User: The target is an ACT domain-containing protein from a Candidatus Bathyarchaeota archaeon: MITAVKRARVTYTPKTEYQKIVAESRITLRTDVAKISIEKTRRSLEKARLISADFPEAFFQVLEGASTLTLITDEGIFDEVRSIFKKEEILGEKRNLAALIVQSPHEIVDTPGCIVAFYNPISRAHINIEETVSCFTETIIVLRMEDAAKAFSILSDLIFRMRKDLH
The starting design is an 87-residue minibinder: DDEAALAVFREFIRIFAERFPGEAPEFDPEELRLVFRSPDFRITLEKDNGQFILTMEFNNGSRVRLIPSDSDFLIEVFRELLAKVAR

Computed backbone of the complex, before any changes:
Amino acid sequence: MITAVKRARVTYTPKTEYQKIVAESRITLRTDVAKISIEKTRRSLEKARLISADFPEAFFQVLEGASTLTLITDEGIFDEVRSIFKKEEILGEKRNLAALIVQSPHEIVDTPGCIVAFYNPISRAHINIEETVSCFTETIIVLRMEDAAKAFSILSDLIFRMRKDLH
Amino acid sequence: DDEAALAVFREFIRIFAERFPGEAPEFDPEELRLVFRSPDFRITLEKDNGQFILTMEFNNGSRVRLIPSDSDFLIEVFRELLAKVAR
Repeated sequence: MITAVKRARVTYTPKTEYQKIVAESRITLRTDVAKISIEKTRRSLEKARLISADFPEAFFQVLEGASTLTLITDEGIFDEVRSIFKKEEILGEKRNLAALIVQSPHEIVDTPGCIVAFYNPISRAHINIEETVSCFTETIIVLRMEDAAKAFSILSDLIFRMRKDLH
Repeated sequence: DDEAALAVFREFIRIFAERFPGEAPEFDPEELRLVFRSPDFRITLEKDNGQFILTMEFNNGSRVRLIPSDSDFLIEVFRELLAKVAR
């Protein structure tokens, strides 16, 4: 029965293009991650920029919102990073996190719907996402440490399955 | 500590022998680096700057990598990853 799905294929990203992007993706799980959210001001943004220079080998991400900076760091530098900011600047913090980092082929930038391939299976597993960011070809998903192994297994299975389906 | 690190590498070798009888990874105890190569994928375990890094890379360029919190977590995830691949 070959005719039932012709119209659906025309309106969506071709399945093989989507599968190829996922199958060629690279994922990294980093454990021992923490986050801190800070009031965004000229001074706090300036302080955040200096941190990456002071800890060049550490995992460190700055998520700049309209009124908030969220810093995602290795646990090992978290106390030092927090000490840079005044208590009244700190909006919240959370420790015992992990980061799933997905690096995808360049084509993901122009492929509609492909980004949700990584979010959907995590959401269906009822895993809470603490933070997420997409920057060009890179997607970072921050999770609780207790969910890290399961989330990593889910995305690894996705990549392995898409890889096998293309052969 | 080098002795604790060597215990992790020995456990990896044991797990490999269970999964792929008759095959052994190449282990360099001076560099703290273990590599297993097959036609389809490569697995590398290394300890660099006090941190273990586990990498499984496939010939199409896809990769899954773990930078773990501790050796028990590393070993558990490694068993699961190894079970997902054939040969």
How does it sit?

Reply: Binder strand 5 pairs backbone to backbone with target residues S25 to T31. Binder F58, V64, L66, F73, V77 and L81 cover a largely nonpolar surface that includes target I27, L29, F152 and F160. Binder D40, E57 and K84 form salt bridges with target R163, R26 and D157, respectively. All structures and binding changes here are predictions, not measurements.

User: Each round modifies the template, the best design so far. What does A24E+D48R+S62G do?

Reply: It is predicted to be neutral, so the template stays. Binder positions 24 and 48 lie off the interface. G62 gives up most of serine's contact with target E24. Binder N60 loses its hydrogen bond to target R163 while binder M56 reaches target F160, so the changes may offset one another.

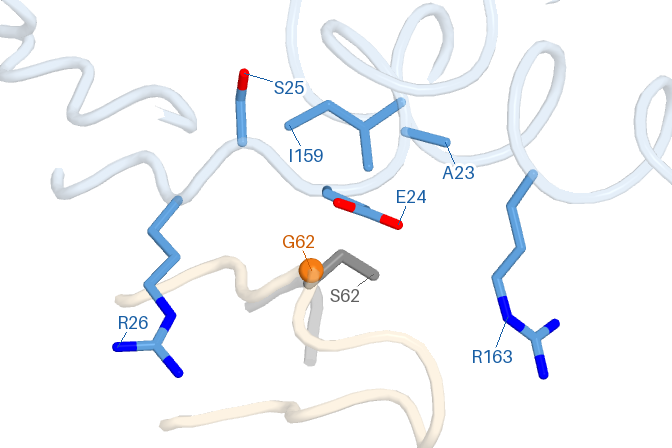
S62G near target A23, E24 and S25, with the old side chain gray, the new orange and target residues blue. In every panel, a dashed line is a polar contact in that particular model; the text counts only contacts that most of the models share.

User: What about S69R+K84Q?

Reply: This is expected to enhance affinity and becomes the template. Loop residue R69 keeps its backbone bond to target T31, adding a salt bridge to D32 and contact with M145. In helix 2, Q84 trades lysine's salt bridge with target D157 for hydrogen bonds to S156 and the D157 backbone, while binder R87 takes over the bridge. Either replacement could be responsible.

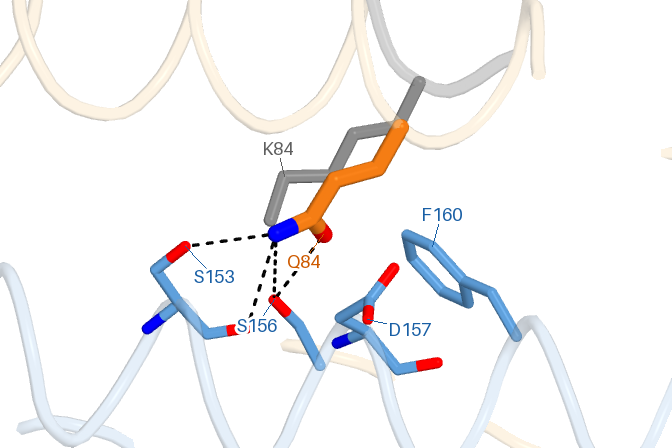
K84Q beside target S153, S156, D157 and F160.

User: And D40S+F58L+E76M?

Reply: It ranks far lower and is dropped. With no reliable pose, only the old contacts offer clues: serine cannot keep D40's salt bridge to target R163, and leucine may cover target F160 and R163 less well than the F58 ring. Binder E76 only grazes the target.

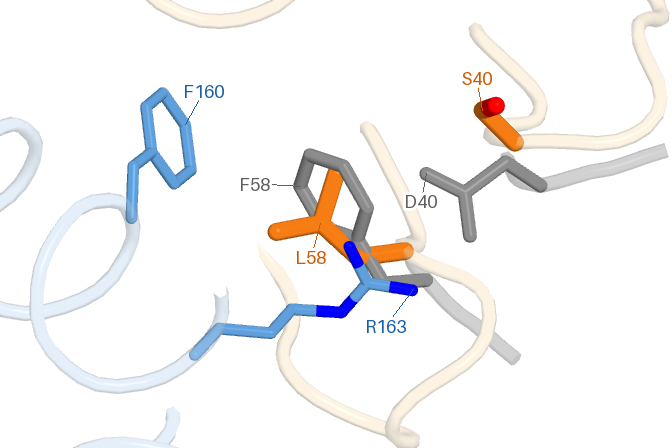
F58L and D40S near target F160 and R163, overlaid on the earlier pose.

User: How does R65Y+I67L fare?

Reply: The pair is predicted to impair binding severely, leaving the binder's placement uncertain. Both positions pair their backbones with the target strand. Leucine favors strands less than the beta-branched isoleucine, which may matter, but tyrosine's effect cannot be separated.

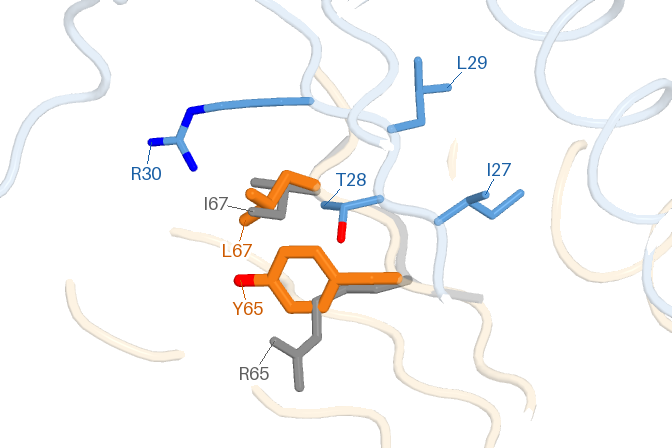
R65Y and I67L along target I27 to R30, overlaid on the earlier pose.

User: What happens with V64I+F73W+Q84I?

Reply: Affinity is expected to fall sharply, and no dependable pose emerges. Larger side chains may crowd the spaces that V64 fills by target I27 and F73 fills by target L29 and M145. Isoleucine also lacks the amide that Q84 offers target S153 and S156.

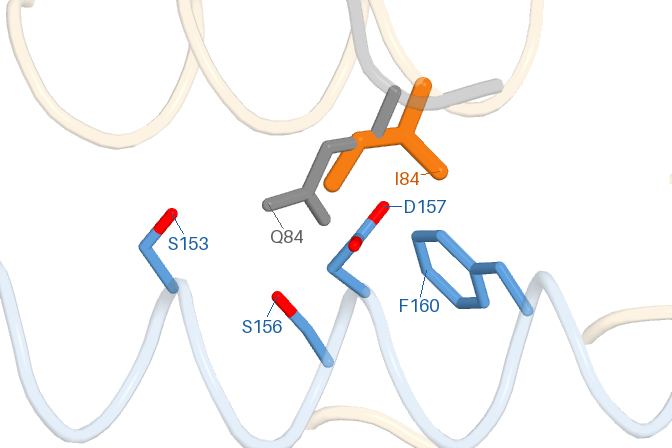
Q84I near target S153, S156, D157 and F160, overlaid on the earlier pose.

User: And R65H+L81K?

Reply: This is predicted to be strongly deleterious, with no trustworthy placement. Binder L81 rests against target F152 and F160, where lysine would probably bury a charge. Histidine may also suit the strand position beside target T28 less well than arginine.

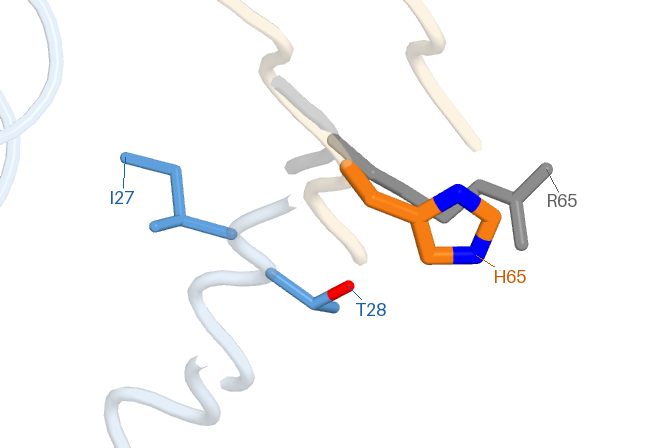
R65H by target I27 and T28, overlaid on the earlier pose.

User: What does L66K+F73I give?

Reply: It ranks much lower, and its pose is unresolved. Lysine brings charge to the spot where L66 meets target L29 and F152. Isoleucine may underfill the space F73 occupies against target M145, A148 and A149.

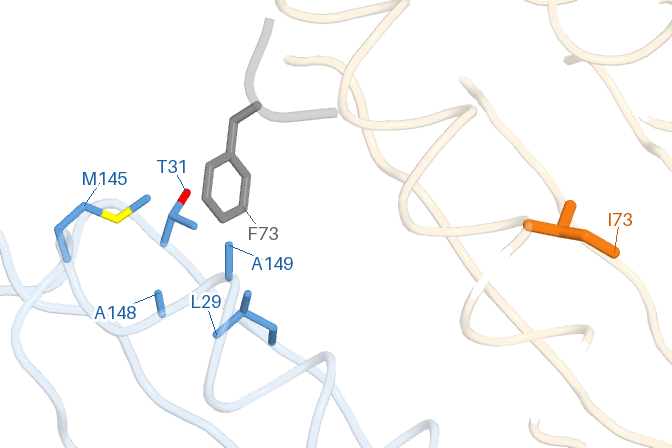
F73I among target L29, T31, M145, A148 and A149, overlaid on the earlier pose.

User: How about S62A+R63M+V85L?

Reply: These replacements are predicted to improve binding and are carried forward. M63 keeps the strand pairing and still lies against target R26, without arginine's like charge. That relief plausibly helps, although a hydrogen bond to target Q103 goes. A62 still touches target E24 but loses serine's bond to A23, and L85 offers target F160 a larger nonpolar group. None is tested alone.

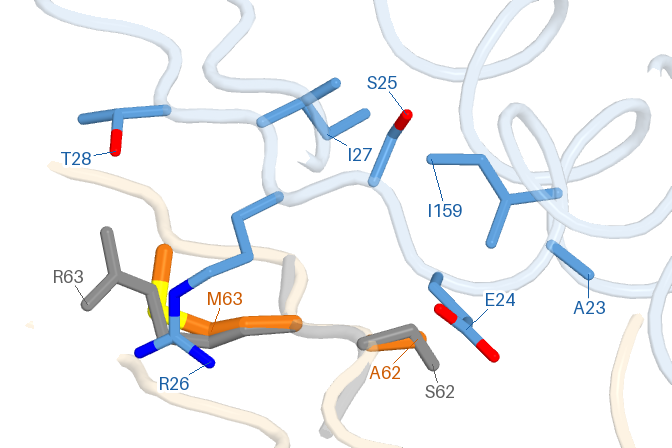
R63M and S62A along target A23 to T28.

User: What is the effect of I67V+E76M?

Reply: It is expected to reduce affinity greatly, so the template stands. I67 pairs with the backbone of target L29 and T31 and leans on R30, whereas V67 only brushes T31 and D32. Position 76 makes no lasting contact in either form. The disrupted pairing is the likelier cause, though the contacts do not show why so small a change disturbs it.

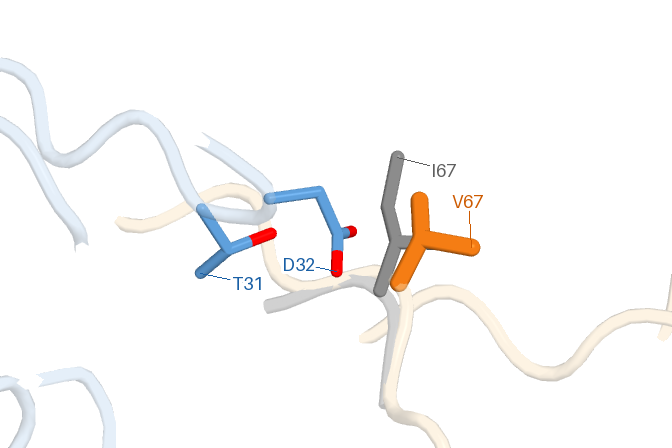
I67V near target T31 and D32, with the old binder overlaid on the new pose.

User: And E57D+L81I+L85F?

Reply: The design ranks far lower and cannot be placed with confidence. Aspartate may fall short of target R26, which binder E57 reaches. Reshaping both helix 2 leucines could also spoil the fit around target F152 and F160.

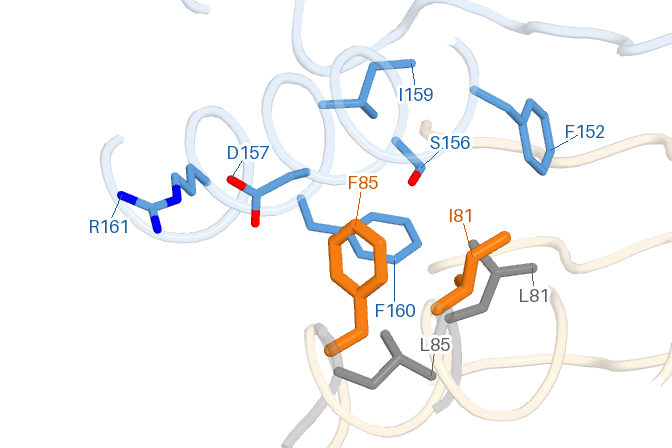
L81I and L85F near target F152 and F160, overlaid on the earlier pose.

User: What about E23A+S38L+P68T?

Reply: This is predicted to be beneficial and becomes the template. Proline at the end of strand 5 hardly meets target T31, but threonine rests against it and forms a hydrogen bond. Binder I67 and R69 lose backbone bonds to T31, R69 gains one to target D32, and binder L66 leaves target F152. P68T is the likeliest contributor, although binder positions 23 and 38, off the interface, could act through the fold.

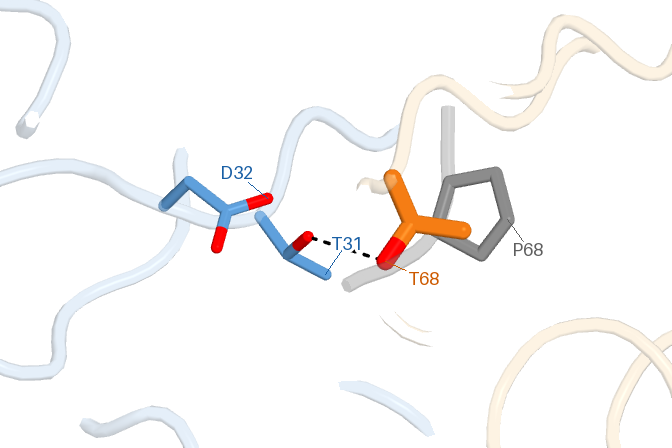
P68T beside target T31 and D32.

User: How does D40E+V64W+L66M do?

Reply: Binding is predicted to be much weaker. E40 loses the salt bridge to target R163, and M66 scarcely reaches target L29. W64 keeps valine's partners, but its bulk may push the chains apart, since binder E57, N60 and M63 all lose bonds to the target.

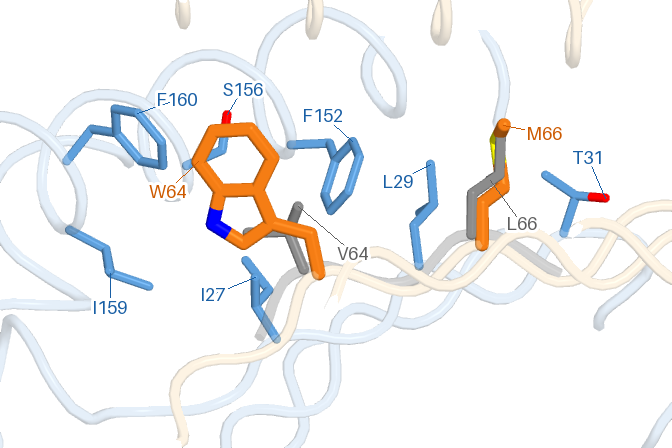
V64W and L66M near target I27, L29, F152 and F160.

User: And N60G+E76M?

Reply: It ranks about the same, and the template is kept. Glycine loses N60's hydrogen bonds to target A23 and R163, but the backbone of binder N59 picks up R163, perhaps compensating. M76 only skims target A149. Its tolerance here points further toward I67V as the problem in the earlier pair.

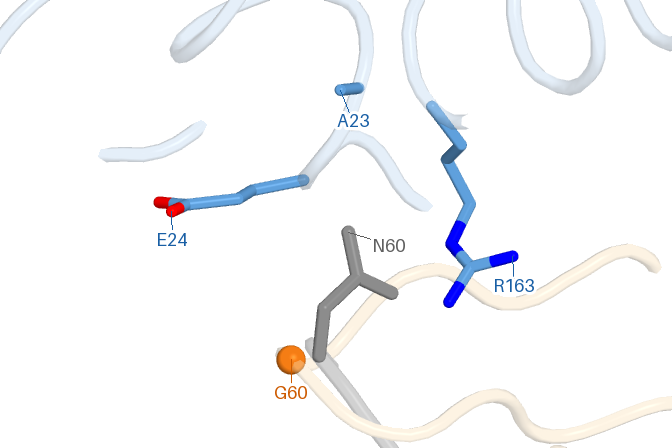
N60G near target A23, E24 and R163.

User: What does R65N+L81T do?

Reply: It is expected to reduce affinity and is set aside. N65 removes a like charge near target R26 and adds a hydrogen bond to T28, but the smaller, polar T81 loses target F152. The binder's E57 salt bridge and part of M63's strand pairing also go, and these losses apparently outweigh the gain.

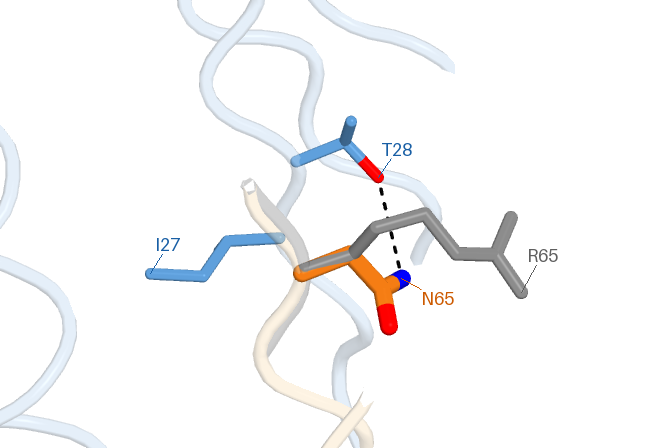
R65N beside target I27 and T28.

User: And N49G+E57L+R65L?

Reply: This is predicted to impair binding, so the template is unchanged. L65 preserves the strand pairing and contact with target T28, and binder position 49 is peripheral. L57 cannot form glutamate's salt bridge with target R26, the most visible loss and a plausible cause.

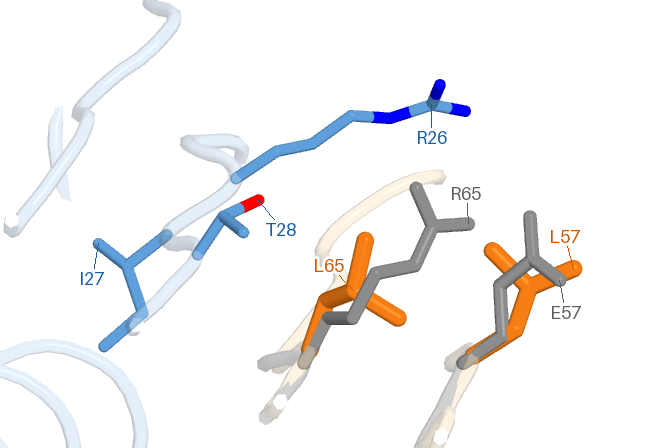
R65L and E57L near target R26, I27 and T28.

User: How does A62H+V64M+L85N fare?

Reply: It is predicted to be highly deleterious. H62 leaves target E24 for I159 and R163, while M64 and N85 both lose target F160. The salt bridges of binder D40 and E57 disappear too, suggesting a wider shift in the fit.

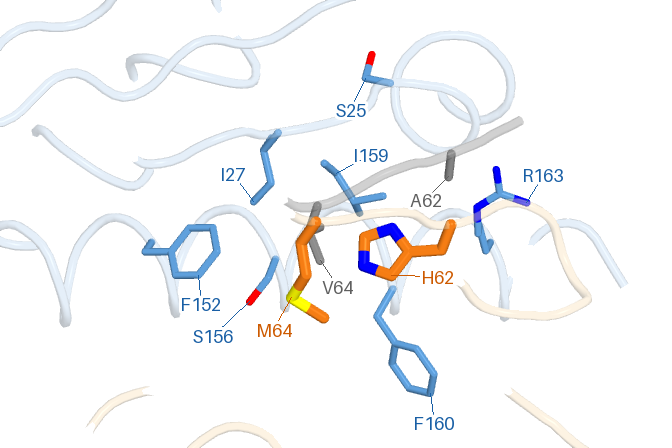
A62H and V64M near target I27, I159, F160 and R163.

User: Which design is best overall?

Reply: The one carrying E23A+S38L+S62A+R63M+P68T+S69R+K84Q+V85L, which ranks far higher than the start and has a confidently predicted interface.
Its sequence is: DDEAALAVFREFIRIFAERFPGAAPEFDPEELRLVFRLPDFRITLEKDNGQFILTMEFNNGAMVRLITRDSDFLIEVFRELLAQLAR

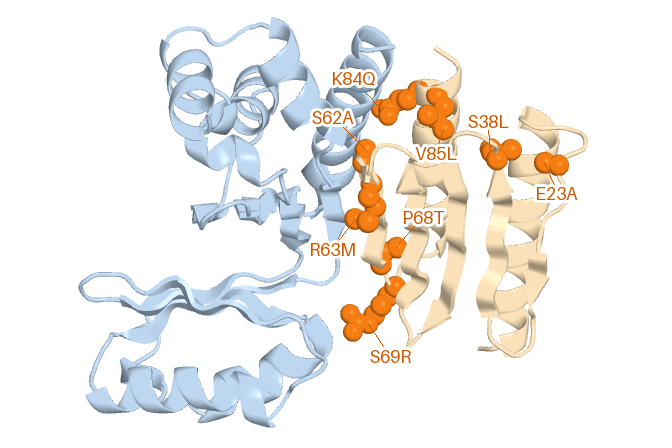
The final complex, with the target pale blue, the binder pale orange and side chains that differ from the start as orange spheres.

User: What does this target want from a binder?

Reply: The predictions favor a strand paired along target S25 to T31, with isoleucine at binder position 67, backed by closely fitted nonpolar side chains. Binder V64 covers target I27, L66 and F73 cover L29, and F58, V77, L81 and L85 cover the F152 and F160 surface.

Around that core, they favor complementary chemistry: binder D40 and E57 facing target R163 and R26, uncharged M63 beside R26, T68 bonding to T31, R69 pairing with D32 and D74, and Q84 bonding to S153 and S156. Binder R65 also stays, since every variant replacing it ranks lower, though always with other changes.

They disfavor charged or polar groups in the nonpolar core, extra bulk at binder position 64, resizing F73 and altering the two salt-bridging acids. Because the replacements come in groups, these preferences for individual positions remain inferences.